Editing a minibinder against a bacterial acyl-CoA thioesterase

The target is a bacterial acyl-CoA thioesterase, possibly a single domain of it.

Target sequence: MTDKAASSTTFRVRYQETDQMGFVYYGNYFTWFEVGRTELFRAAGLPYTMMEEQGIYLPVTHAECNYKSSCKYDDLVTVVTGIEKITPVRIQFYYRVLAGDDRVLASGSTTHAFIDSSGRPVNLAKKAPVLWSKIQEIV

Starting binder sequence: ESLEEYLDAMKEILEQGKKEGQEAGESIEKIQRDLLNFLKVFTKFAVKKFGIDSKKEKEELMKKMLEKYKKIFASVGIDEDELEEFLEEVLS

All structures and outcomes here are predictions from a model, and none has been checked by experiment.

The first candidate makes two edits to the binder, I13V and N37D, and predicted binding is improved. In helix 1, I13 rests against the target's V89, P121, V122 and N123; the shorter valine keeps this largely hydrophobic patch but no longer reaches N123. In helix 2, D37 stays against the target's T61 but lacks the hydrogen bond N37 made to H62. The binder's K49 also loses a hydrogen bond to the backbone of target S118. These losses do not explain the gain, and neither edit can be credited alone. Both are kept, making this the incumbent, the best design so far.

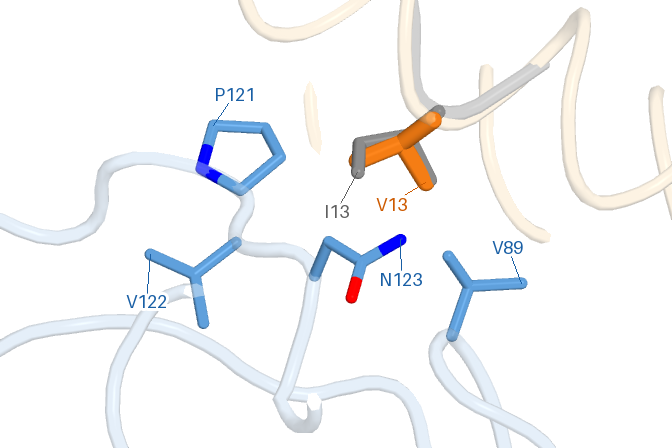
I13V beside target residues V89, P121, V122 and N123, with the old side chain in gray, the new one in orange and the target's residues in blue. Dashes in these pictures mark polar contacts in a single prediction; some don't hold up in repeat predictions, and the text doesn't count them.

Next comes G17I in helix 1, which gives a predicted gain. Glycine only grazes the target's V89, whereas isoleucine lies against R90. Elsewhere, hydrogen bonds form from binder D37 to target H62 and from binder K49 to the target's S118 backbone, while the binder's E26 loses its salt bridge to R90. Glycine is a poor helix former, so replacing it may steady the helix as well as add contact surface. This candidate becomes the incumbent.

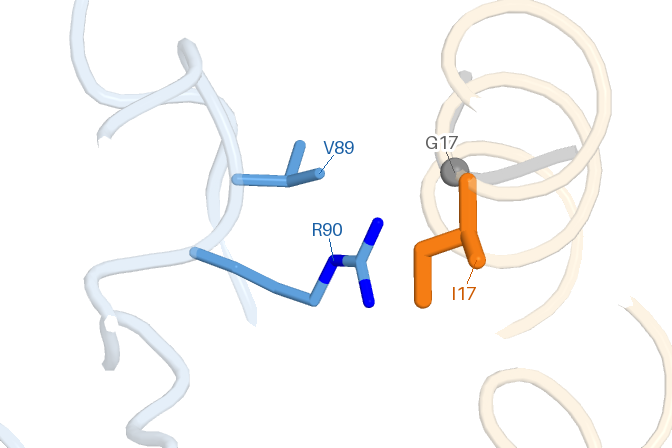
G17I with the target's V89 and R90.

With Y6F and V47A together, predicted binding is essentially unchanged. Y6, in helix 1, sits against the target's G119, R120 and P121 and hydrogen bonds to the G119 backbone. Phenylalanine lacks the hydroxyl for that bond but keeps the ring contacts, which suggests that the ring matters more. Position 47, in helix 2, has no lasting contact with the target as either residue. The incumbent stays.

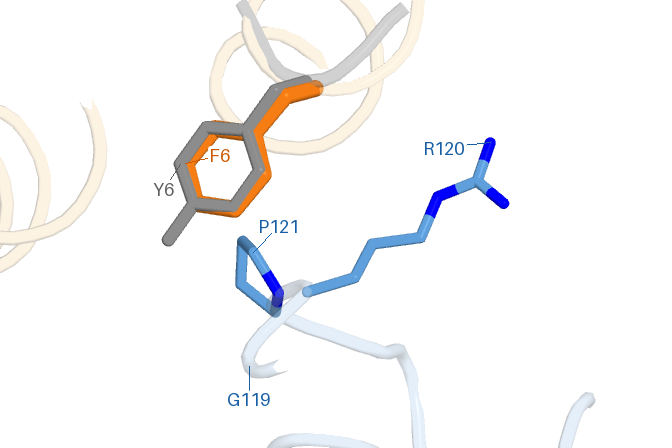
Y6F with the target's G119, R120 and P121.

The pair E20N and D34L brings a large predicted loss. In the incumbent, E20 in helix 1 and D34 in helix 2 both form salt bridges with the target's R90, and E20 also hydrogen bonds to T87. The neutral replacements still touch the target, N20 at T87 and L34 at R90, but those polar interactions are gone. Removing the acidic partners of a positively charged arginine is the likely cause, though each edit's share is unknown. Neither is kept.

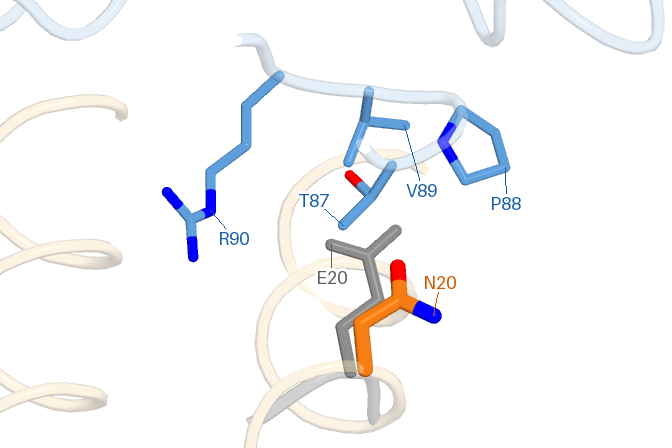
E20N with the target's T87, P88, V89 and R90.

Predicted binding is weaker for the candidate carrying A9L and F42I. In helix 1, A9 touches the target's R120 and P121, while the bulkier leucine touches only R120. In helix 2, the F42 ring spans the target's A113, I115 and P121, and isoleucine retains just P121. Poorer coverage of this hydrophobic surface is a plausible explanation, although crowding at position 9 could contribute. Both edits are dropped.

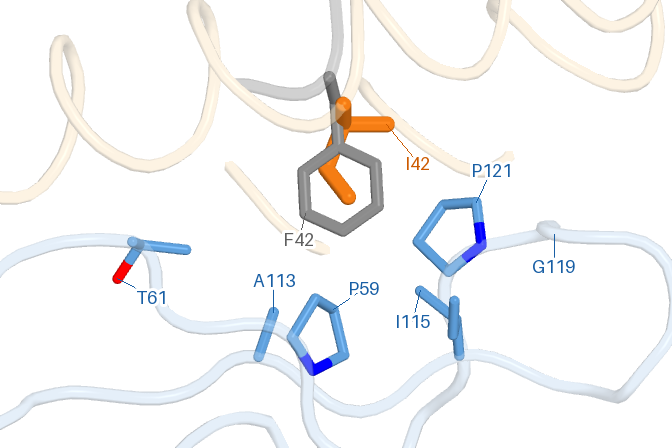
F42I with the target's P59, T61, A113, I115, G119 and P121.

R33Q, in helix 2, leaves predicted binding about where it was. The arginine only brushes the target's H62, and glutamine makes no consistent contact. A residue so peripheral apparently contributes little, with or without its charge. The incumbent keeps R33.

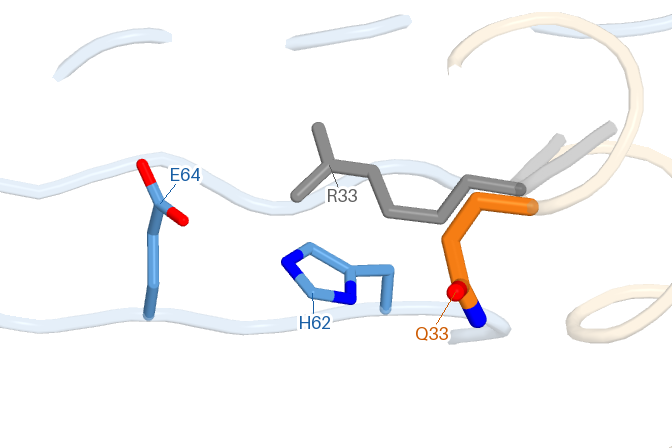
R33Q with the target's H62 and E64.

Y6F is now combined with I17A, and predicted binding is stronger. F6 again holds the target's G119, R120 and P121 without the hydrogen bond. A17 gives up isoleucine's side-chain contact with target R90 and hydrogen bonds to it through its own backbone. The surrounding contacts shift too: binder M10 meets target P121 and binder V13 regains V122, while binder F42 loses I115.

Alanine favors helices and may leave R90 room to approach the backbone. The earlier neutral result with Y6F points toward I17A as the source of the gain, but neither edit is tested alone. Both pass into the new incumbent.

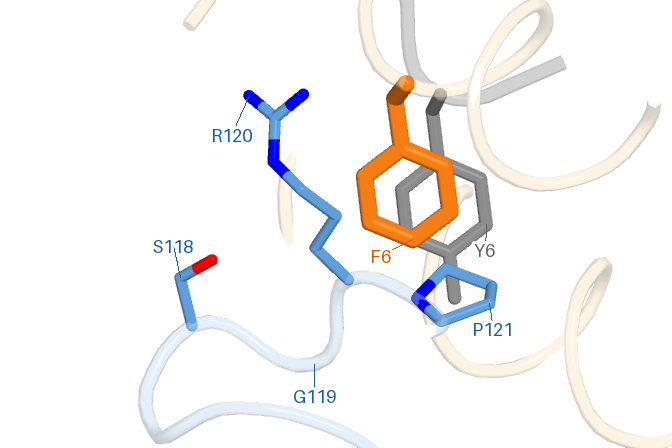
Y6F with the target's S118, G119, R120 and P121.

Combining E1M with A17I reduces predicted binding. At the binder's N-terminus, E1 makes only glancing contact with the target's S118 and R120, while methionine settles against R120. Restoring I17 trades the backbone hydrogen bond to target R90 for side-chain contact, and the binder's M10 and V13 lose the contacts they had just gained. Either edit could be responsible, and neither is carried forward.

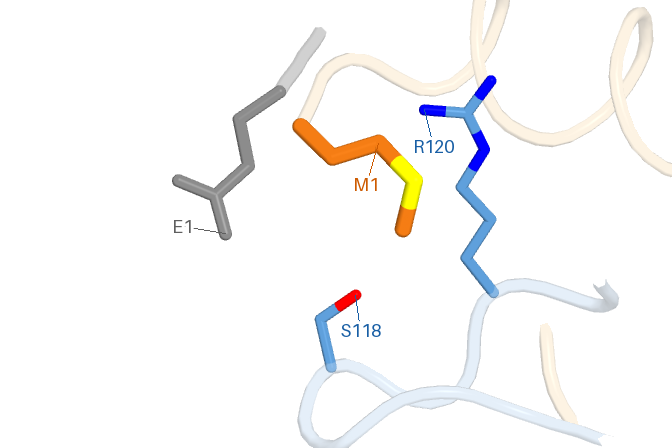
E1M with the target's S118 and R120.

The single edit E26R sharply weakens predicted binding. E26 lies in the loop between helices 1 and 2, where it forms a salt bridge with the target's K85. Arginine breaks that pairing and puts a positive charge near the target's R90. Since K85 and R90 are both basic, the reversal probably turns attraction into repulsion. E26 stays.

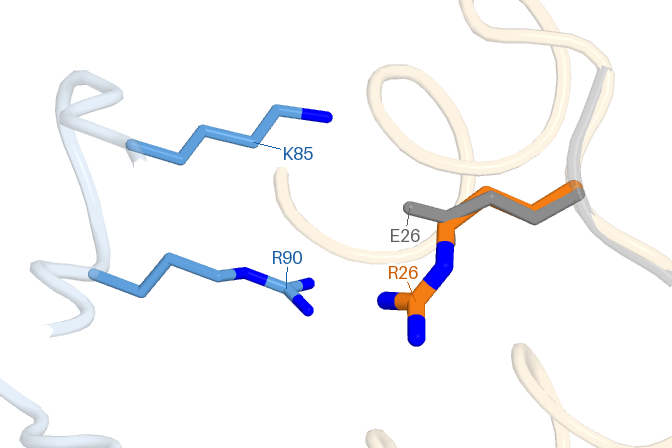
E26R with the target's K85 and R90.

Tested alone, E1M gives a predicted loss. Methionine again lies against the target's R120, and the binder's K49 recovers its hydrogen bond to the target's S118 backbone, so the contacts alone do not explain the result. Perhaps glutamate's negative charge helps near R120 even without steady contact. E1M could therefore account for the earlier loss with A17I, leaving that edit's own effect uncertain. The incumbent is retained.

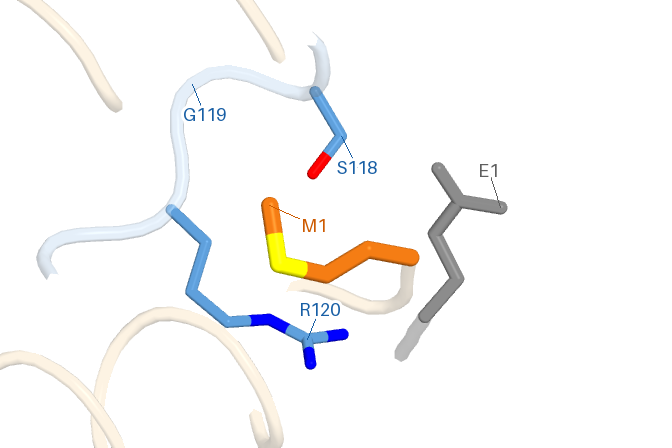
E1M with the target's S118, G119 and R120.

Predicted binding is reduced by F38A. This helix 2 phenylalanine reaches across the target's T61, V89 and A113, whereas alanine scarcely reaches T61. The binder's E26 gains a salt bridge to target R90, but that does not make up the difference. The ring seems to fill a mostly nonpolar space that a methyl group leaves empty, and F38 is kept.

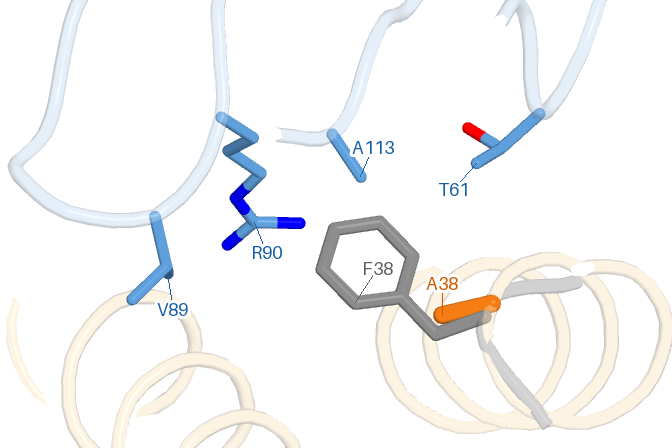
F38A with the target's T61, V89, R90 and A113.

The candidate with M10R and V41F shows a steep drop in predicted binding. The model cannot place it reliably on the target, so there are no new contacts to read. In the incumbent, M10 in helix 1 touches the target's P121, and V41 in helix 2 touches T61. A charge at the first site or a bulky ring at the second could disrupt the fit or the binder's own fold. Both edits are discarded.

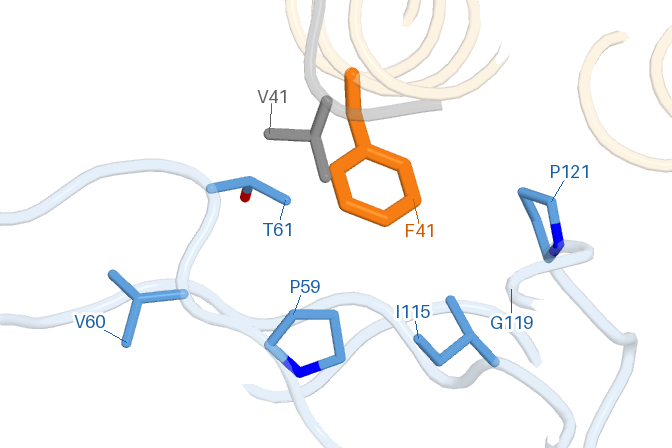
V41F with the target's P59, V60, T61, I115, G119 and P121.

D37N restores the starting residue, with no real change in predicted binding. Aspartate and asparagine are similar in size and both rest against the target's T61, so charge appears unimportant here. This hints that I13V drove the first candidate's gain, although the rest of the binder has changed since then. The incumbent keeps D37.

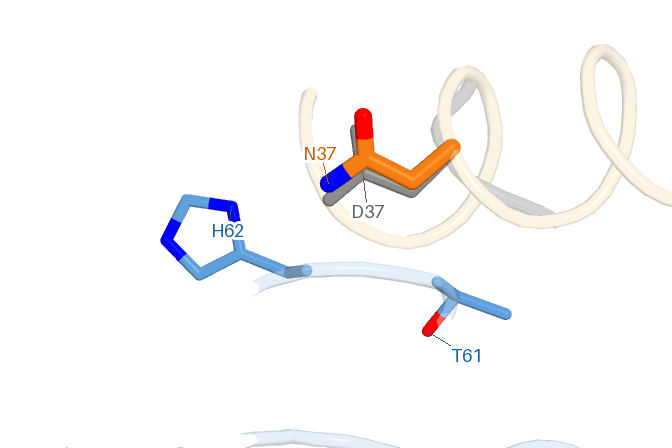
D37N with the target's T61 and H62.

For F45Y, in helix 2, predicted binding is about the same. Both rings lie against the target's P59, I115 and G119, and tyrosine's hydroxyl finds no hydrogen-bond partner on the target. The site seems to accept either aromatic residue, and F45 remains.

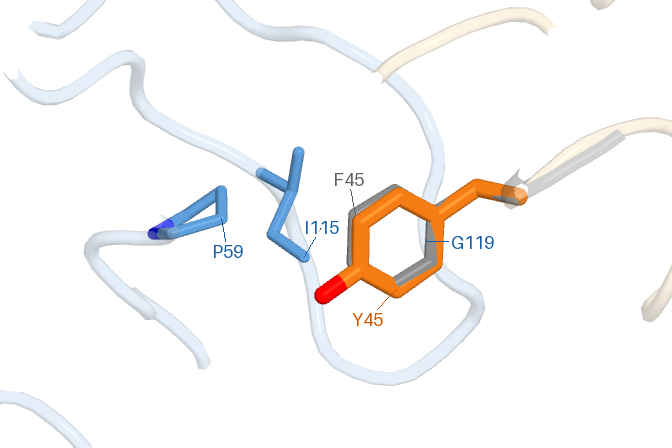
F45Y with the target's P59, I115 and G119.

A large predicted loss follows from M10K and Q16L, both in helix 1. No dependable bound arrangement emerges. In the incumbent, M10 contacts the target's P121 and Q16 contacts V89. Both candidates with a positive charge at position 10 fare badly, which suggests that it suits this nonpolar contact poorly. Each carries a second edit, however, so Q16L may also be at fault. Neither edit is adopted.

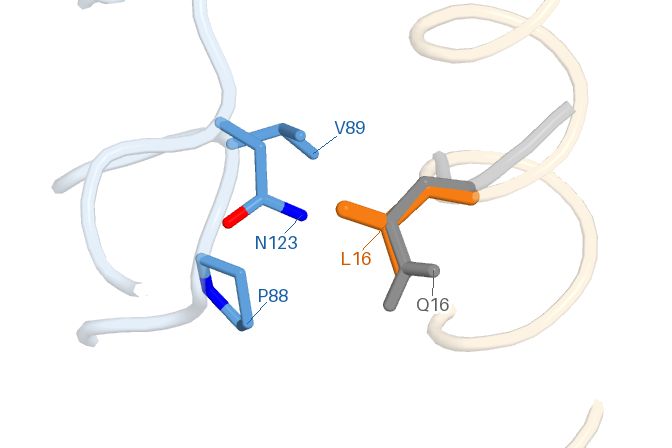
Q16L, with the variant overlaid on the earlier design's pose, beside the target's P88, V89 and N123.

With V13A and E20L, predicted binding is much weaker. The position on the target is again uncertain, so only the old contacts offer clues. Alanine would cover less of the target's V89, P121 and V122 than V13 does. Leucine can reproduce neither E20's hydrogen bond to target T87 nor its salt bridge to R90. This agrees with the loss seen when E20N was tried with D34L, though neither candidate isolates position 20. The incumbent stands.

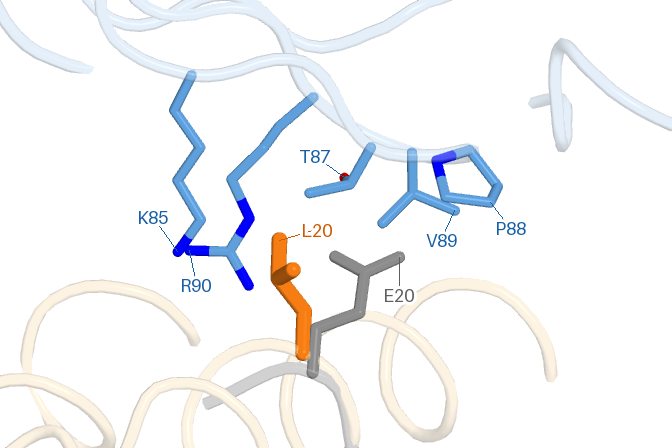
E20L, with the variant overlaid on the earlier design's pose, beside the target's K85, T87, P88, V89 and R90.

The best design overall is the incumbent established by Y6F and I17A. Relative to the start it carries Y6F, I13V, G17A and N37D. Its predicted binding is far stronger, and its interface is modelled with confidence.

Final binder sequence: ESLEEFLDAMKEVLEQAKKEGQEAGESIEKIQRDLLDFLKVFTKFAVKKFGIDSKKEKEELMKKMLEKYKKIFASVGIDEDELEEFLEEVLS

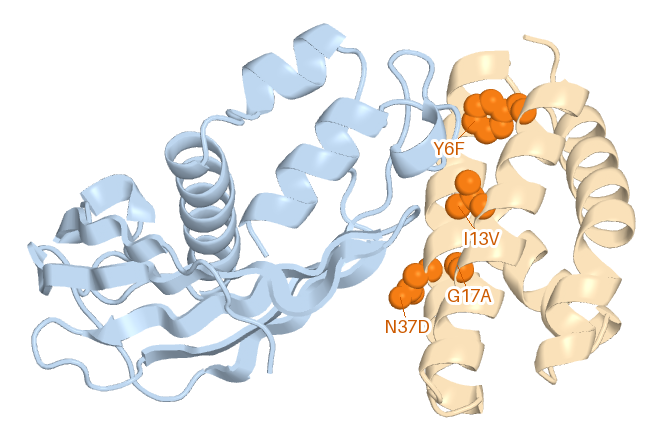
The whole final complex, with the target in pale blue, the binder in pale orange and the side chains that differ from the start as orange spheres.

The predictions favor a binder that covers the target's nonpolar surface and supplies acids to the basic patch beside it. From helix 2, aromatic rings at binder positions 38, 42 and 45 cover the target's P59, T61, V89, A113, I115 and P121. The evidence is most direct for F38, while position 45 accepts phenylalanine or tyrosine. From helix 1, the favored design sets a ring at 6, methionine at 10 and valine at 13 around the target's P121, with alanine at 17 near R90. On the polar side, the predictions favor binder E26 facing target K85 and, on evidence from paired edits, E20 and D34 facing R90. Binder positions 33 and 37 tolerate the substitutions tried.

The predictions disfavor arginine at binder position 26, alanine at 38, methionine in place of E1 and the starting glycine at 17. Less certainly, because these edits came in pairs, they argue against removing the acids at 20 and 34, placing a positive charge at 10, enlarging 9 or 41, putting leucine at 16, and shrinking V13 or F42.